# Fitting a minibinder to a Myxococcus DUF2218 protein

A tryptophan in a loop of the target, a DUF2218 domain-containing protein from Myxococcus, lay against the second and third helices of a 65-residue minibinder. None of the binders described here was made or assayed, so their structures and binding effects are all predictions.

Target sequence: MGVRTKGRRRLHREGRLFIWWVDAADGPEKVLHVIADDKRFHVQYPLEQPAEEGFLAVVGREFPGLPDAGSCWIRVRVPTWDSTAVGPGFVRRLIDWALTPDKPLLRVDWRGKPEEGGDAPSH

Starting binder: SEEAERELERYRRDMSRYPGQRDQFERNYRRYRQITDPEEQRQFMRYMRLAYRMFRAWLEFNENQ

That tryptophan, W73, met binder residues Q24, Y47 and A51. The binder's third helix ran from target W110 and R111, across V31 and Q44, to W21 and R8. Each candidate was built on the running best and compared with it.

## R31E

R31E left predicted affinity about the same and was not kept. In helix 2, binder R31 had only grazed target W110. The glutamate variant could not be placed reliably, so its contacts were unknown.

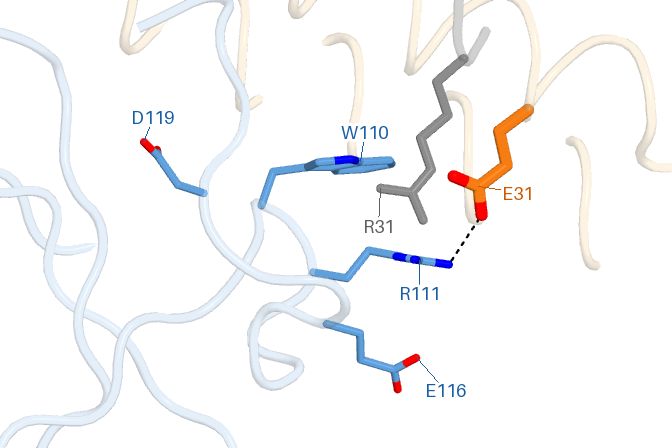
R31E with target W110, R111, E116 and D119, showing the old side chain in gray, the new in orange and target residues in blue. The close-ups each come from a single predicted structure, whose polar contacts are dashed; only those that persist from model to model count as bonds in the text.

## Q24F, L50R and N62D

Together, Q24F, L50R and N62D were predicted to be harmless but no help, and the start remained the running best. The binder shifted: position 24 left target W73 for W110 and D119, while R50 lost target V31 and hydrogen-bonded to the W110 backbone. Binder D62, in a loop, made no lasting contact. New packing may have offset the lost polar links to target R75 and R8.

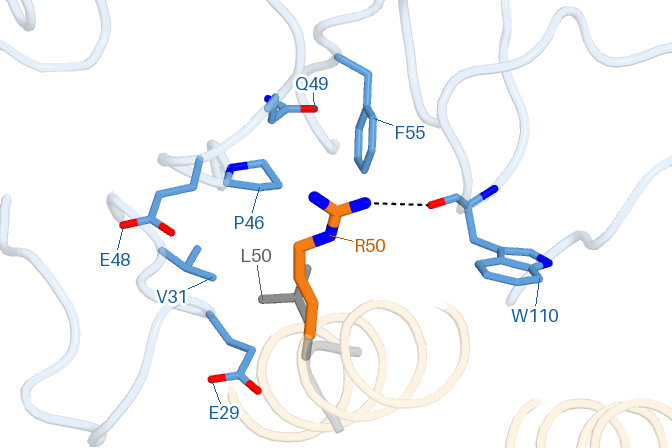
L50R among target E29, V31, P46, F55 and W110.

## A57Q and E60R

Predicted affinity fell with A57Q and E60R, both in helix 3, and they were dropped. Binder A57 had brushed target H33 and Q44, and E60 had formed a salt bridge with target R8. No dependable pose emerged, though an arginine facing R8 could plausibly turn attraction into repulsion.

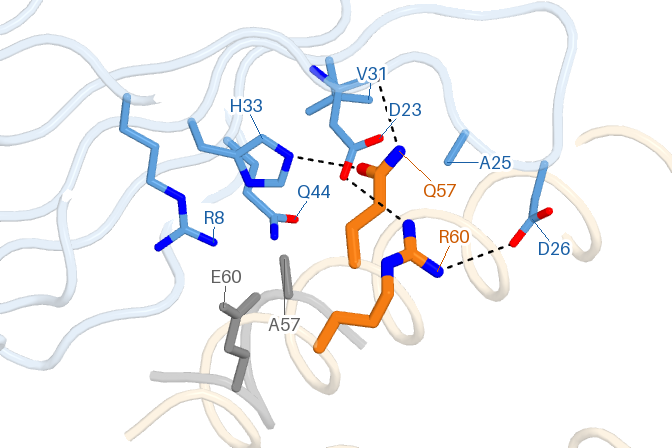
A57Q and E60R with target R8, H33 and Q44.

## R27F, E40K and A57L

R27F, E40K and A57L were predicted to impair binding and were set aside. Binder R27 had lacked a stable contact, whereas E40 had paired with target R111. Reversing that charge or crowding target H33 and Q44 with leucine might have hurt, but the new pose was too uncertain to tell.

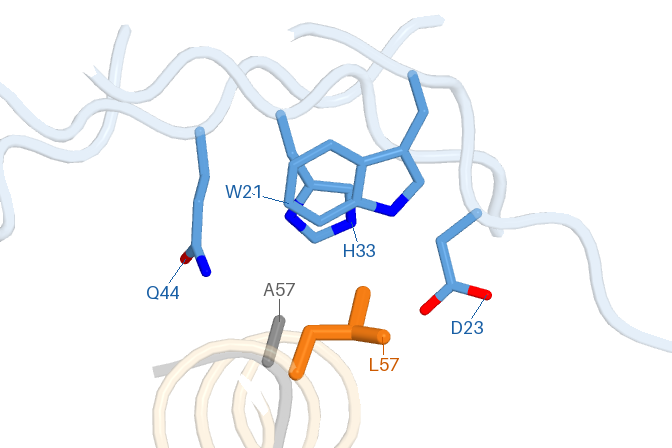
A57L, laid onto the earlier design's pose, with target W21, D23, H33 and Q44.

## Q21F and L59R

With Q21F and L59R, predicted affinity rose sharply, giving a new running best. In helix 2, binder Q21 had scarcely reached target W73, but F21 packed against both C72 and W73. Binder M15 and F55 also gained contact with W73, and W58 with target H42. Position 59 had no steady partner before or after, so aromatic packing around the tryptophan seemed the likelier cause, although neither change was tried alone.

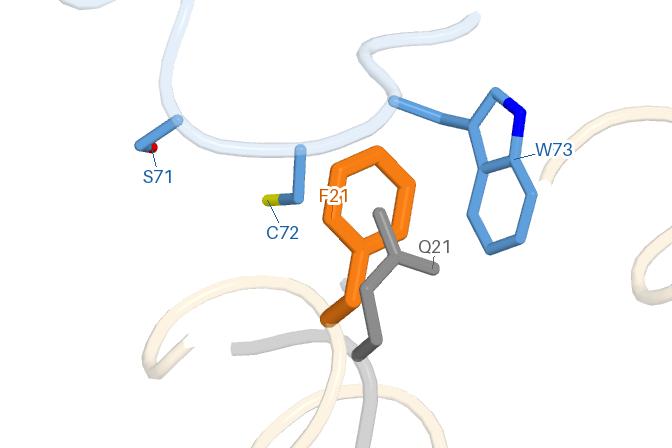
Q21F beside target S71, C72 and W73.

## F25Q

F25Q was predicted to improve binding and was carried forward. Neither side chain at this helix 2 position held a contact with the target, and binder M54 lost its packing against target W73. The contacts did not explain the gain.

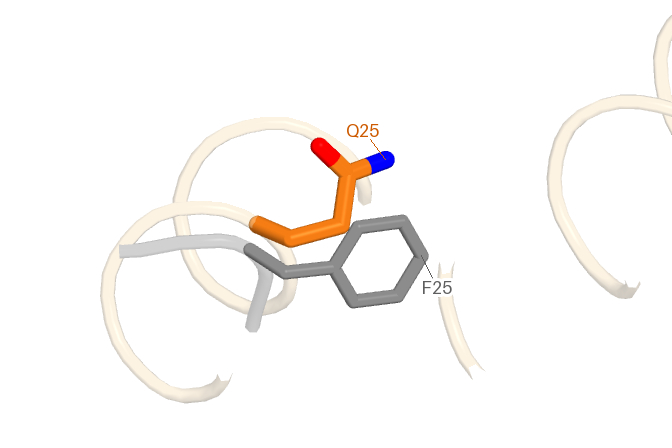
F25Q, with no target residue near enough to draw.

## I35L and A51G

The pair I35L and A51G was predicted to be very harmful and was discarded. Binder loop position 35 stayed off the interface, but A51 had rested against target W73, which glycine hardly reached. Binder Q24 also lost target C72. Glycine removes a methyl group and tends to loosen helices, and either effect could have contributed.

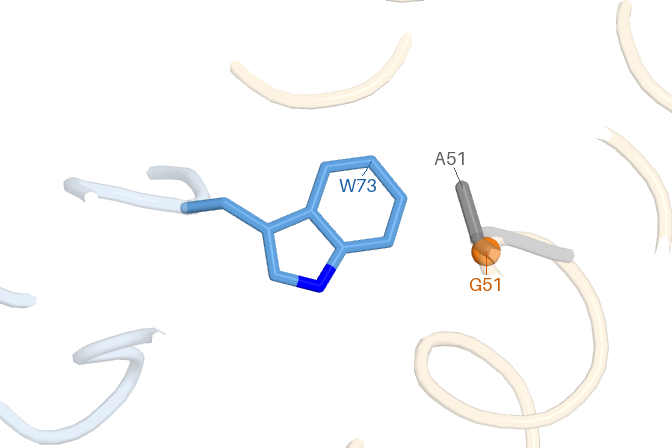
A51G next to target W73.

## E40D, F55L and E60M

Predicted affinity fell steeply with E40D, F55L and E60M, so the running best stood. Binder L55 still touched target W73, as phenylalanine had. However, the shorter D40 lost the salt bridge to target R111, and neutral M60 lost the one to R8. Weaker charge pairing or the missing aromatic ring may have been responsible.

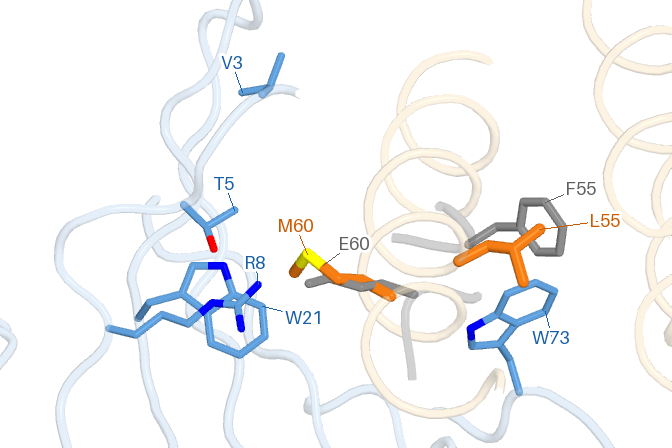
E60M and F55L with target R8, W21 and W73.

## F21V and M54W

F21V and M54W were predicted to impair binding severely and were not retained. Binder V21 kept target W73 but no longer reached C72. The bulky W54 met target V59 and W73, giving up V31 and the backbone hydrogen bond to Q44. This suggested too little side chain at 21, too much at 54, or both.

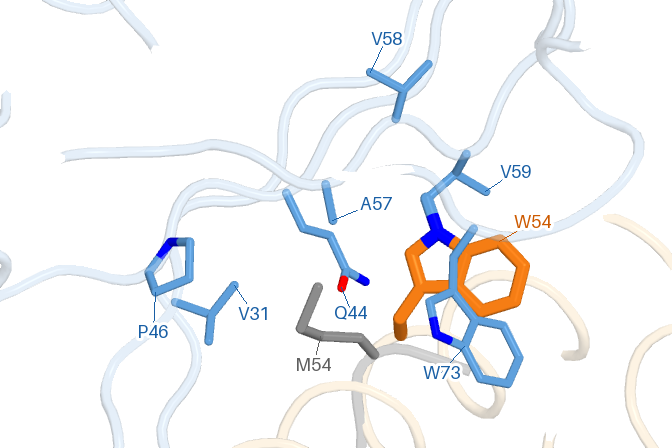
M54W among target V31, Q44, V59 and W73.

## Q24F, E40D and F61E

The combination of Q24F, E40D and F61E was predicted to be helpful and became the running best. Binder F61 had lain against target R8, W21, I35 and K39. Glutamate appeared to suit this basic patch, forming salt bridges with R4 and R8 and a backbone hydrogen bond with K39 while packing against W21 and H42. Binder E60 lost its own bridge to R8.

Binder F24 kept target C72 and W73 but gave up glutamine's hydrogen bond, and D40 lost the bridge to target R111. Q24F and E40D had each appeared in a discarded candidate, a reminder that a group's outcome cannot be assigned to every member.

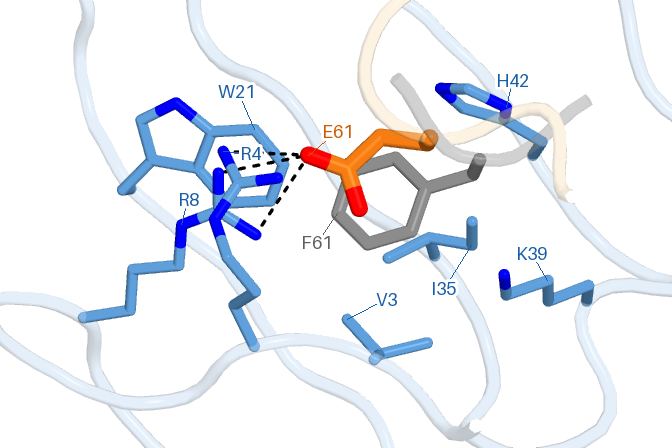
F61E with target R4, R8, W21, K39 and H42.

## G20Q and F24Q

G20Q and F24Q brought a large fall in predicted affinity and were rejected. Binder Q20 packed against target S71, which glycine had only skimmed, and Q24 recovered its hydrogen bond to the target W73 backbone. Binder F21, though, lost target C72. The loop may have preferred a ring at 24, or the added bulk at 20 may have disturbed its neighbor.

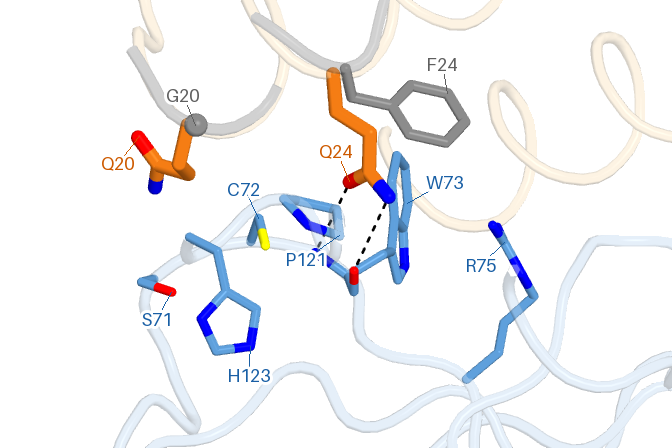
F24Q and G20Q beside target S71, C72, W73 and H123.

## Y47I and L50W

Binding was predicted to suffer greatly from Y47I and L50W, and neither was kept. In helix 3, binder Y47 had hydrogen-bonded to target R75 and leaned on W110, while L50 had fitted against target E29 and P46. Isoleucine lacks tyrosine's hydroxyl and tryptophan needs more room than leucine, but without a trustworthy pose these explanations remained tentative.

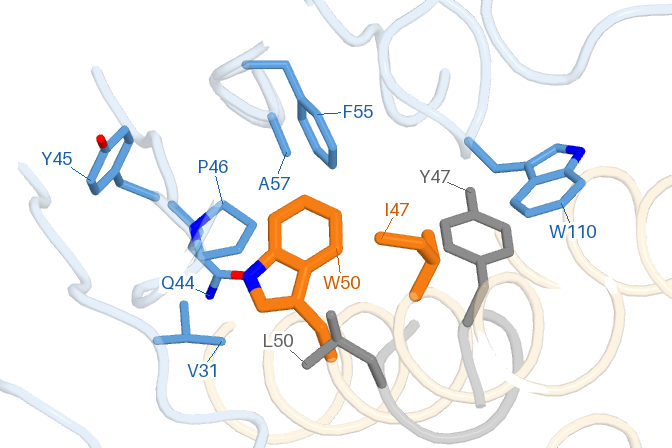
L50W and Y47I with target V31, P46, F55 and W110.

## R31E, D40E and M54L

R31E, D40E and M54L were predicted to be strongly harmful, leaving the running best in place. Binder R31 had sat near the like charge of target R75. Now E31 and E40 both formed salt bridges with target R111, and L54 retained methionine's contacts with target V31, Q44 and W73. These seemingly favorable contacts did not account for the loss.

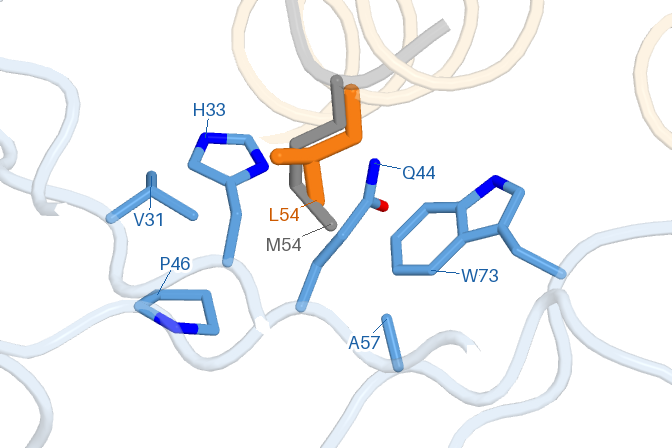
M54L among target V31, Q44 and W73.

## R31E and E61F

Predicted affinity fell far with R31E and E61F, and both were dropped. Binder E31 hydrogen-bonded to target W110. F61 packed against target V3, I35 and K39 but forfeited the salt bridges to R4 and R8, and binder F21 and F24 lost target C72. Since R31E alone had been neutral, E61F seemed the likelier cause, although that earlier comparison used the starting binder.

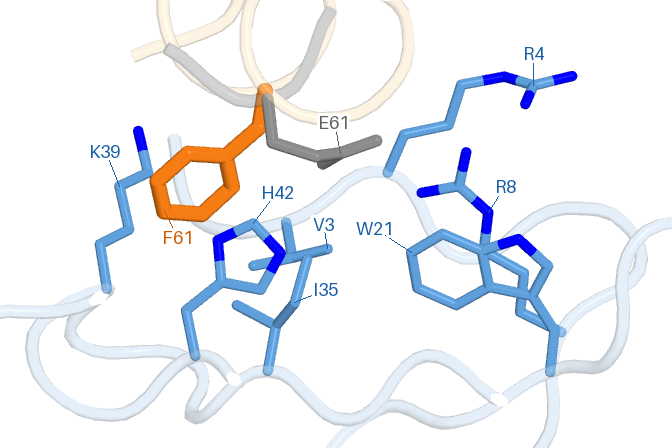
E61F with target V3, R4, R8, I35 and K39.

## M54I and E61A

M54I with E61A was predicted to impair binding heavily and went no further. The binder moved, with I54 touching target Q44, A57 and W73 but losing V31 and the backbone hydrogen bond. In place of glutamate's salt bridges, A61 managed only a glancing contact with target K39. Either the branched isoleucine or the missing charge could have unsettled helix 3.

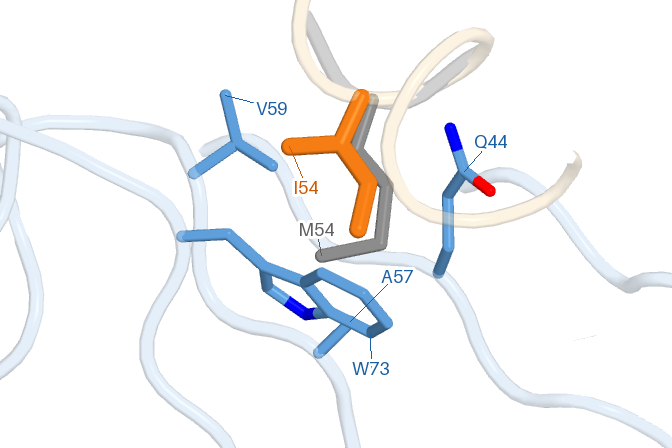
M54I, with the old binder laid onto the new pose, beside target Q44, A57, V59 and W73.

## F21D, R31L and R46Y

With F21D, R31L and R46Y, predicted affinity fell sharply, and the candidate was discarded. Its placement was uncertain. The changes removed the positive charge near target R75, but also the ring against target C72 and W73 and the arginine paired with target E29. Those losses probably outweighed any relief from repulsion.

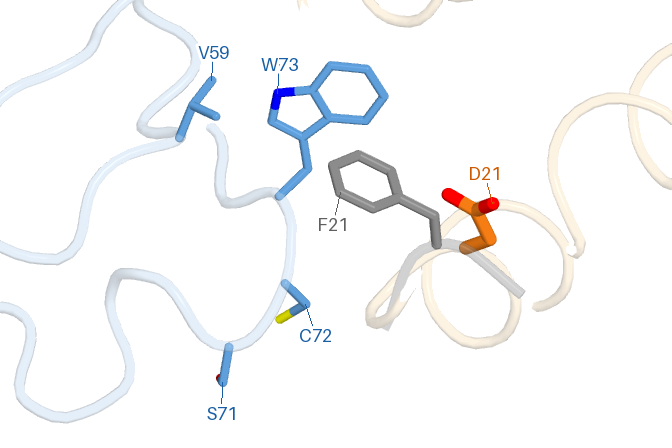
F21D with target V59, S71, C72 and W73.

## The final design and what the target wants

The best design overall carried Q21F, Q24F, F25Q, E40D, L59R and F61E. Its predicted binding was far better than that of the start, and its interface was modelled with confidence.

Final binder: SEEAERELERYRRDMSRYPGFRDFQERNYRRYRQITDPEDQRQFMRYMRLAYRMFRAWREENENQ

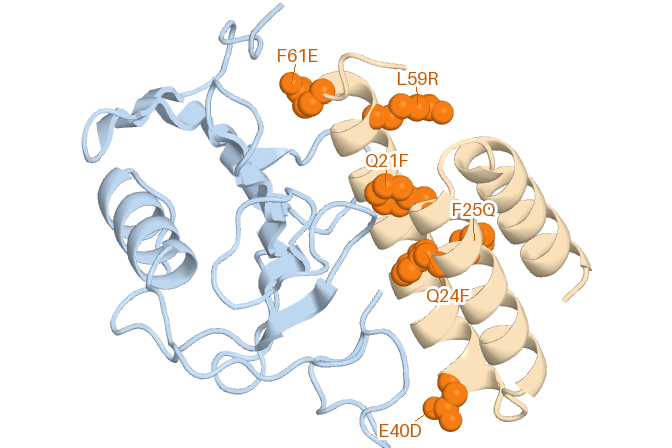
The final complex, with the target in pale blue, the binder in pale orange and side chains that differ from the start as orange spheres.

The predictions favored nonpolar packing around target W73, supplied by binder F21, F24, A51 and F55. Along helix 3, they favored tyrosine at 47 for target R75 and W110, leucine at 50 for P46, and flexible methionine at 54 for V31 and Q44. Complementary charges completed the interface, with binder R46 facing target E29, E60 facing R4, and E61 facing both R4 and R8. Glutamine was also preferred to phenylalanine at binder position 25, away from the target.

Candidates fared worse in the predictions when they lost the ring at 21, put glycine at 51, replaced M54, enlarged binder A57 or removed the acid at 60 or 61. Those changes all came in groups, so the case for avoiding each one remained an inference.